# Reading a Helical Interface, One Swap at a Time

The target is a YlbF family regulator from *Lachnospiraceae bacterium*.

Target sequence: MSSIQKSTEDLIESVKSGAAYRRYRKCEKALKKYPGLSEKLDKLRGDIYRLYDGSNSEELLENTEELQRMYQEMHKIPEVNAYLEAETELILQVRNIYRRLVGEVGIEPPDM

Starting binder: DSEREEMEARFREAFRDAIGGLPPEHQERITRFIDLLLEKAREYSRDSDDDEDYEQRLEFLKGIVMLLIRRLI

Co-folded model of the target and the binder:
């Protein structure tokens, strides 16, 4: 096993033993108790991204009431908000590791 | 009016830290997207004197933008 492979496995183990990962897994399990909810949340997030990707203000206006209905239906389920918060925390932890790595190694130039 | 301008200022501030964590190309694009959302929110609510209803609309849009930002991370 290379030194890099060993260090990577140690890092992965540290992430999985951390509070952010454990909270994420707990929230994921709680979300799964609602049949079909993950799929609805994925659809909502996908719909929002398509509006953003298209940058179409007229289409956004036409869709706001449907998006509002979908969001309000899901947002009133406490497990959805907890899951999204836990997911964000874990993603930011992992992203910070990546940013630190590429910055210290010098692969990407810093923002101007 | 000044109440709605303050609501909009708070709305924009809610995303400051989250936007700073995005790749640079998304930082400008998401900021423009937020400007468009506020423009449309003002347009939609221009015939209403109900500032509480406007604030509720901004809270909904805040939830939507945070969902988007989480995807762009």

Every structure and outcome below is computed: a structure prediction model's interface score, not a lab assay, decides whether a swap counts as better or worse.

## The loop before helix 2 and the tail of helix 3

The first variant carried three swaps: L22Y, P24N and L72F. I'd call the trio a predicted loser for binding the target, so the starting design stayed on as the template. L22 sits in the loop before helix 2, where it only grazed the target's R95 and R99; Y22 hydrogen-bonded to R95. N24, at the start of helix 2, used its side chain to reach the backbone of the target's M112, where P24 had no steady contact. At the end of helix 3, L72 had packed against the target's Y49 and Y52, but F72 kept only Y52. The pose also moved, losing hydrogen bonds from G21 to R95 and from H26 to Y52. A likely reading is that the new polar contacts didn't repay those losses, though the three swaps can't be separated.

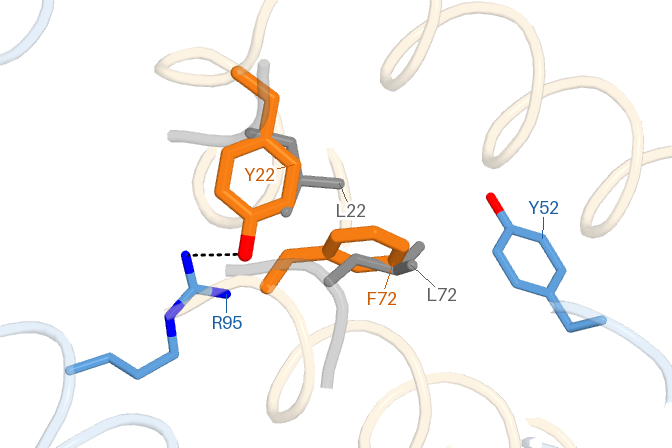
Binder swaps L22Y and L72F near target residues Y52 and R95, with the old side chains in gray, the new ones in orange and the target in blue. The close-ups each come from a single predicted structure, whose polar contacts are dashed; a bond that most other predictions lack is treated as absent in the text.

## Helix 2 beside Y52, L60 and L61

Next came G20A, Y44K and E59S together. On the target, this was a probable improvement by the model's reckoning, and all three swaps were carried into the template. The clearest change was on helix 2, where Y44 had only brushed the target's L61 and E65. K44's side chain hydrogen-bonded to the backbone of L61. A positive charge also plausibly suits a spot near the acidic E65. A20, in the loop, and S59, on helix 3, made no steady contact, so the contacts point towards K44 without proving that it deserves the credit.

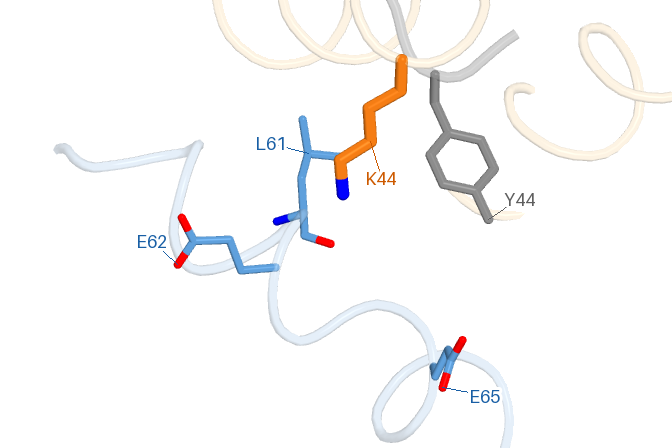
The binder's Y44K swap beside target residues L61, E62 and E65.

F33L was tested alone, in the middle of helix 2. Scored F33L; predicted verdict: neutral, and F33 stayed in the template. The phenylalanine had packed on the target's Y52, S57 and L60, while the smaller leucine held only L60. R29 also lost its salt bridge with the target's D53. In partial exchange, L36 packed on L61 and K40 hydrogen-bonded to that residue's backbone. Perhaps these gains offset the losses, since leucine still offers L60 a greasy partner.

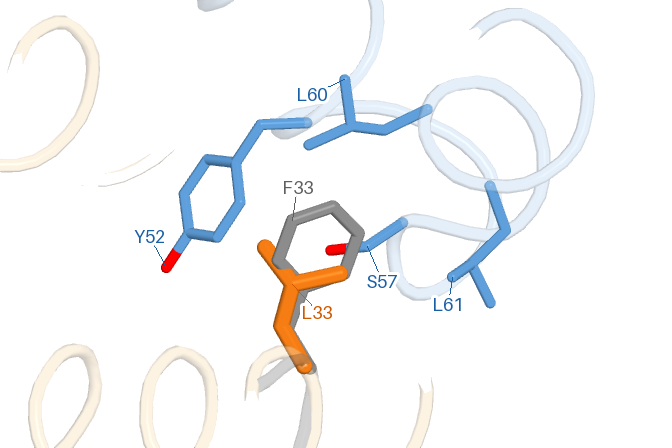
The binder's F33L swap, with target residues Y52, S57, L60 and L61.

## From the L44 pocket to L60

The following variant changed one residue of helix 3, L67D. Binding was predicted to deteriorate badly versus the template, which was kept. L67 had been buried among the target's L44, I48, Y71 and L84. With D67, the model no longer placed the binder with any confidence, so there are no new contacts to read. The probable reason is charge: aspartate's negative group is costly to bury among greasy side chains.

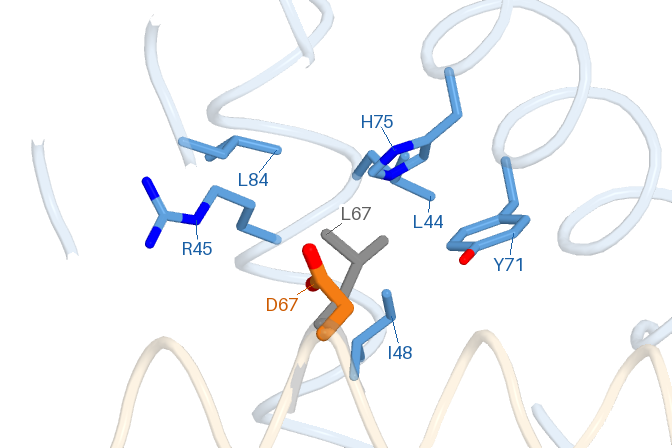
The binder's L67D swap among target residues L44, R45, I48, Y71, H75 and L84.

L37V removed a single carbon from a side chain on helix 2. Once L37V was introduced, the modelled interaction between binder and target weakened, and the swap was dropped. L37 had packed on the target's S57 and L60; V37 made no steady contact with either. The simplest inference is reach, because valine is shorter than leucine.

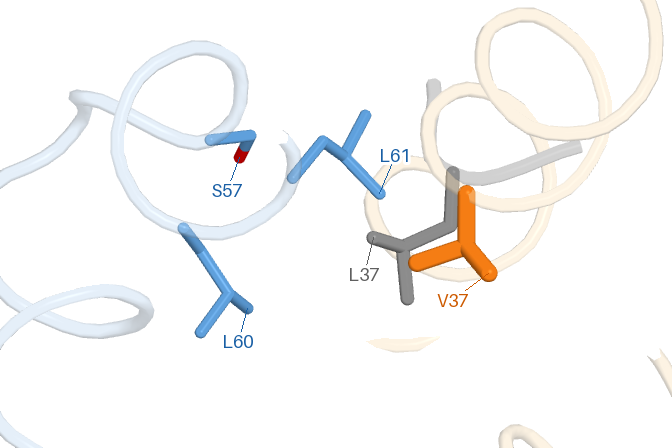
The binder's L37V swap near target residues S57, L60 and L61.

Another variant combined I30V, F33E and L72T. The comment attached to this trio: it seems to hurt predicted binding, and severely, so the template didn't change. I30 and F33 on helix 2 and L72 on helix 3 had all touched the target's Y52, with F33 also reaching S57 and L60 and L72 reaching Y49. The variant gave no trustworthy docked arrangement. F33E is a plausible culprit, since it puts a charge where the uncharged F33L had been tolerated, but the other two swaps may have contributed.

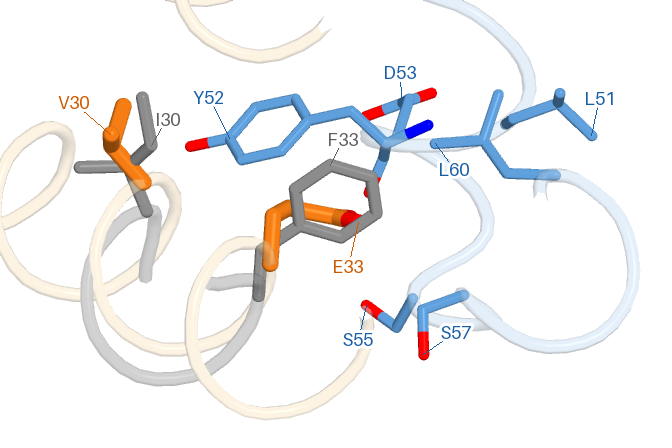
Binder swaps I30V and F33E around target residues L51, Y52, D53, S55, S57 and L60.

## Where helices 2 and 3 meet the target

K40M and G63F were tried as a pair. I'd call them a predicted winner for binding the target, and both joined the template. On helix 2, K40 had formed a salt bridge with the target's E58 and packed on E58 and L61; M40 gave up the charge pairing and packed on L61 and T64. On helix 3, G63 had barely met Y71, whereas F63 packed on L44, I48, Y71 and L84. The pose shifted too: R29 lost its salt bridge with D53, while R57 gained one with E65. A large aromatic filling a greasy pocket is a reasonable explanation, but the pair was never split.

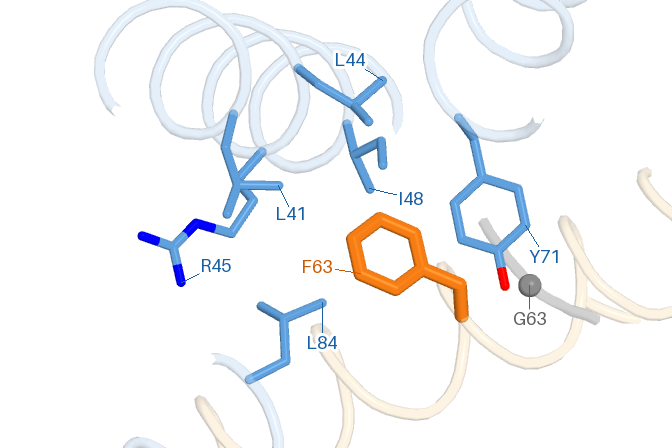
The binder's G63F swap among target residues L41, L44, R45, I48, Y71 and L84.

F60Y and I64L both altered helix 3. On the target, the model called this pair a probable impairment, and the template was retained. Y60 packed on the target's L67, Q68 and Y71 exactly as F60 had, and L64 added L44 to the I48 contact made by I64. The losses lay elsewhere: in a shifted pose, K44 let go of E65, including a salt bridge, and Q56 lost its backbone hydrogen bond to Q72. H26 and R29 gained polar contacts with Y52 and D53, so the contacts leave the result only partly explained.

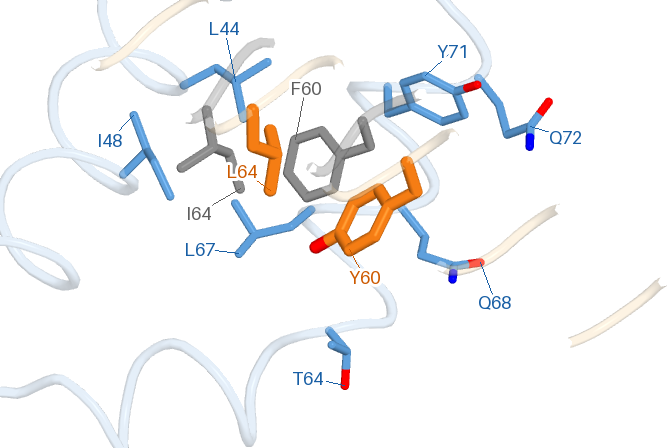
Binder swaps F60Y and I64L with target residues L44, I48, T64, L67, Q68, Y71 and Q72.

F33Y and F60I then changed one aromatic on each helix. Scored together, their predicted verdict was a large loss, and neither was kept. F33 had packed on the target's L51 and Y52; Y33 moved to L60 and hydrogen-bonded to T64. F60 had held L67, Q68 and Y71, but I60 touched Q68, Q72 and H75. The pose moved, and R57 lost its salt bridge with E65. Losing the flat aromatic ring at position 60 may have mattered, since I60 no longer packed on L67 or Y71.

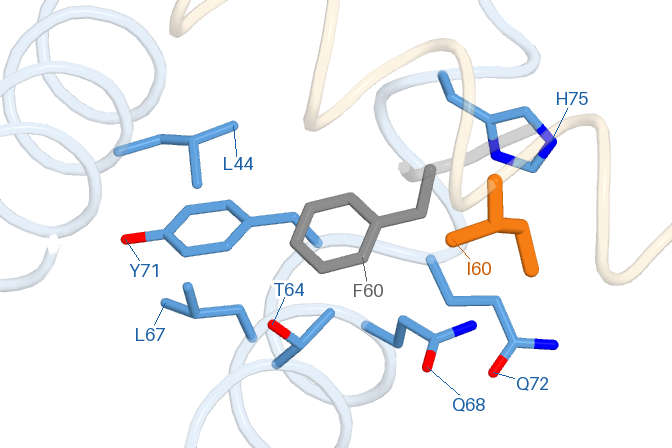
The binder's F60I swap near target residues L44, T64, L67, Q68, Y71, Q72 and H75.

## Helix 3 along I48, Y49 and Y52

Position 67 came up again, this time as L67T alone. Binding was predicted to improve over the template, and T67 was carried forward. In this pose L67 had packed on the target's R45 and I48. T67 kept both, added Y49, and hydrogen-bonded to Y49 through its backbone, not its side-chain hydroxyl. Threonine is smaller than leucine, which may have let the helix sit closer there. Some polar contacts disappeared, among them K44's salt bridge with E65.

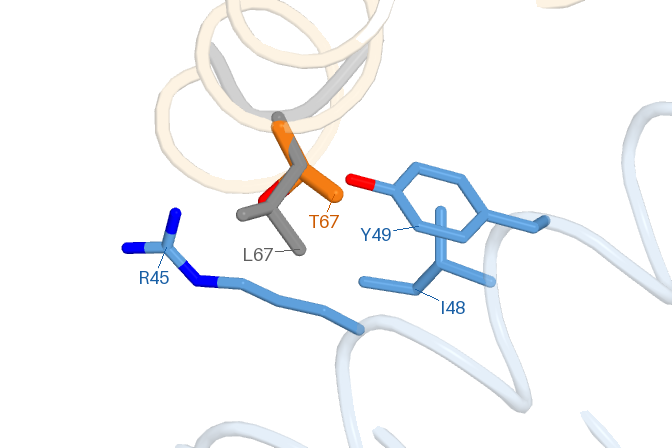
The binder's L67T swap with target residues R45, I48 and Y49.

L36Q, D47G and I64V were then made together. With them in place, the modelled interaction between binder and target persisted essentially unaltered, so the template stood. Q36 on helix 2 still packed on the target's L60, and V64 on helix 3 still packed on I48. Position 47, in a loop, had no steady target contact before or after. Unchanged contacts fit an unchanged prediction.

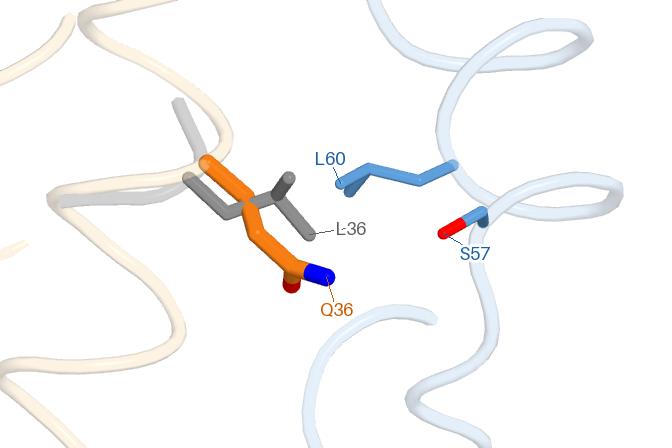
The binder's L36Q swap beside target residues S57 and L60.

L68I kept the same atoms but rearranged them. The comment attached to L68I: it seems to hurt predicted binding, by a wide margin, and L68 remained. Both side chains packed on the target's Y52. Around them, I30 lost Y52, Q56 lost Q72 and S59 lost Y71, while R29 gained a hydrogen bond to the backbone of D53. Isoleucine's different branching might disturb the fit, but these contacts don't fully account for so large a drop.

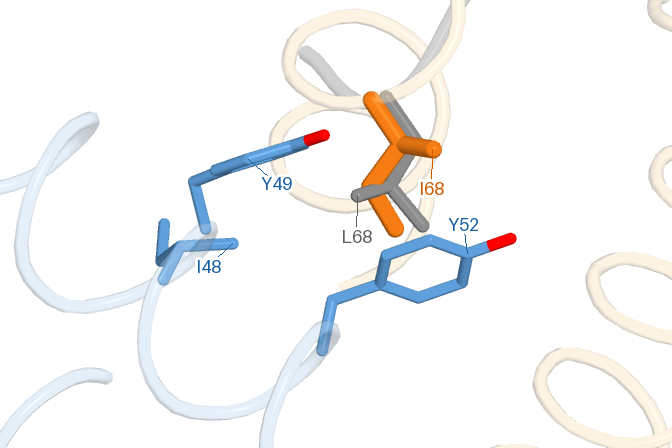
The binder's L68I swap near target residues I48, Y49 and Y52.

## The end of helix 3 and its aromatic pair

I69W and R70N sat side by side near the end of helix 3. I'd call the pair a clear predicted loser for binding the target, and the template was unchanged. I69 had only skimmed the target's I91 and R95, while W69 packed on I91, L92 and R95. N70 kept I91 but lost R70's packing on R45 and its salt bridge with E87. M66 also lost I91 and L92, and T67 lost its backbone hydrogen bond to Y49. More surface at position 69 evidently came with losses around it, though the contacts can't assign blame to either swap.

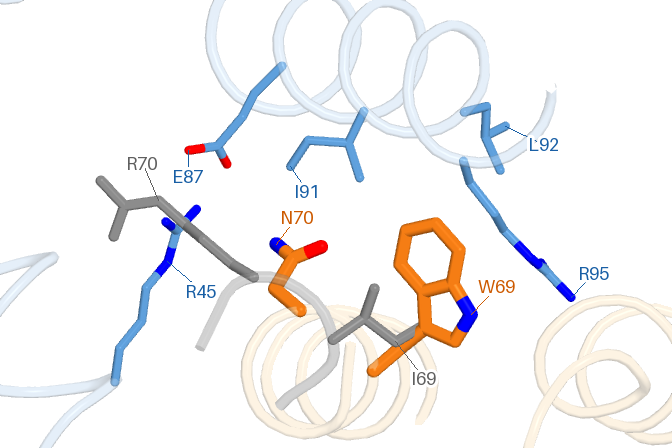
Binder swaps I69W and R70N with target residues R45, E87, I91, L92 and R95.

F60T and F63L trimmed both aromatics of helix 3. On the target, the prediction was a severe probable impairment, and both phenylalanines stayed. T60 kept only the target's Q68, losing L67 and Y71. F63 had packed on L44, R45, I48, Y71 and L84; L63 made only glancing contacts, in a shifted pose. The natural inference is lost greasy bulk, shared between two positions.

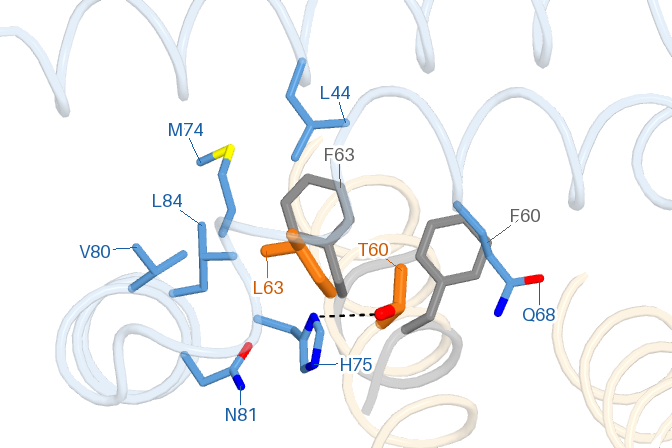
Binder swaps F60T and F63L around target residues L44, Q68, M74, H75, V80, N81 and L84.

F33N, L36R and F60H formed the next variant. Scored as a set, they earned a predicted verdict of heavy loss, and the template held. N33 kept the target's Y52 and hydrogen-bonded to S57, but lost L51 and L60. R36 packed on L61 instead of L60, and H60 kept Q68 and Y71 but not L67. K44 regained its salt bridge with E65. Replacing greasy side chains with polar ones probably cost more than that returned, with no way to rank the three.

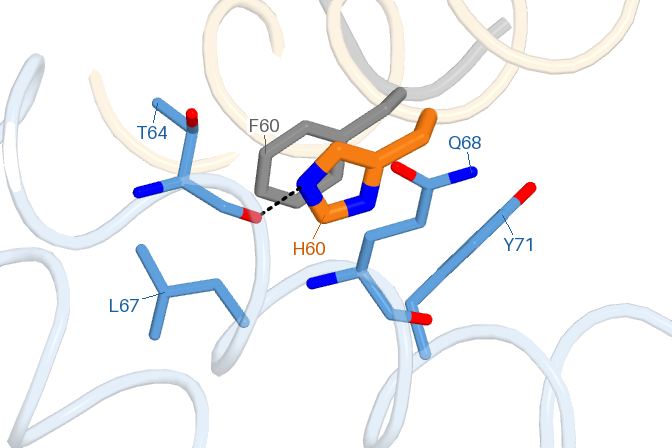
The binder's F60H swap near target residues T64, L67, Q68 and Y71.

L68P placed a proline within helix 3. Binding was predicted to deteriorate sharply versus the template, so L68 was kept. P68 touched the target's Y49 as well as Y52, one more residue than L68 did, so its own contacts don't explain the drop. Proline commonly disrupts helices, which is the likeliest reason.

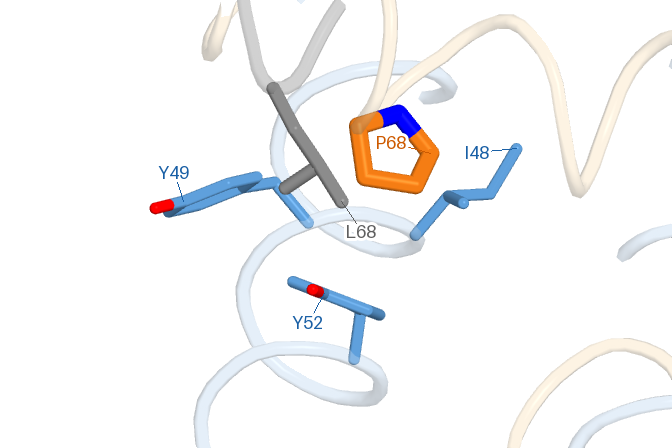
The binder's L68P swap with target residues I48, Y49 and Y52.

A18P and R70I paired a change on helix 1 with one on helix 3. Once they were introduced, the modelled interaction between binder and target weakened greatly, and neither was adopted. P18 packed on the target's L92, which A18 had barely met. I70 packed on T88 and I91 but lost R45 and the salt bridge with E87. That lost charge pairing may have contributed, but proline's effect on helix 1 can't be ruled out.

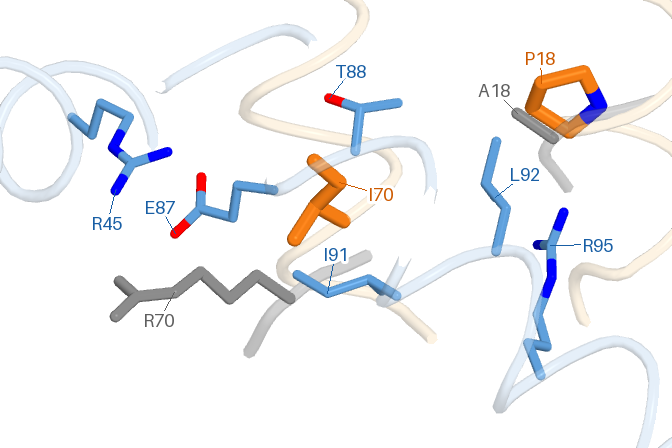
Binder swaps A18P and R70I near target residues R45, E87, T88, I91, L92 and R95.

## The final design

The overall best is the template carrying G20A, K40M, Y44K, E59S, G63F and L67T. It is predicted to bind far better than the starting design.

Final binder: DSEREEMEARFREAFRDAIAGLPPEHQERITRFIDLLLEMAREKSRDSDDDEDYEQRLSFLKFIVMTLIRRLI

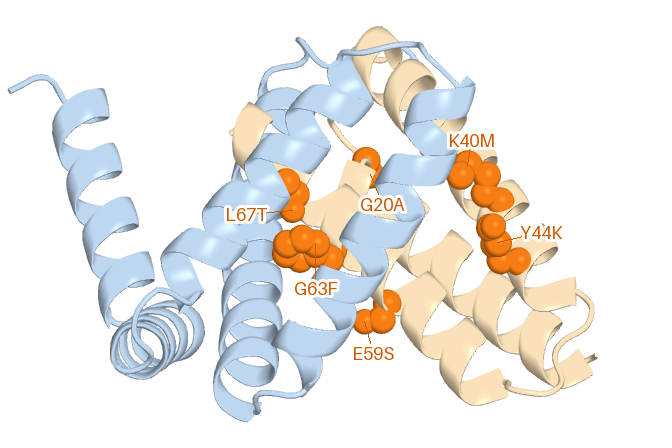
The whole final complex, with the target in pale blue, the binder in pale orange and the side chains that differ from the start as orange spheres.

## What this target wants from a binder

The predictions favor a greasy, well-filled face on helix 3. F63 suits the pocket formed by the target's L44, I48, Y71 and L84, and F60 suits L67, Q68 and Y71. Every replacement tried at position 60 lost, though always alongside another swap. L68 is the firmest lesson: isoleucine and proline each failed alone, so keep leucine against Y52. At position 67, avoid a negative charge; small, uncharged threonine did best once F63 was in place.

On helix 2, L37 should keep its full length to reach L60. Position 33 wants a greasy side chain: leucine matched phenylalanine, while glutamate, tyrosine and asparagine appeared only in losing combinations. M40 suits L61 and T64, and K44 suits the edge near L61 and E65, though both arrived with other swaps.

At the rim, R70 is worth keeping for its salt bridge with E87, since both variants that removed it lost, each with a second change. Extra contacts alone are a poor guide: several losing variants gained some. The predictions favor swaps that fill the greasy pocket without disturbing the helix or the contacts around it.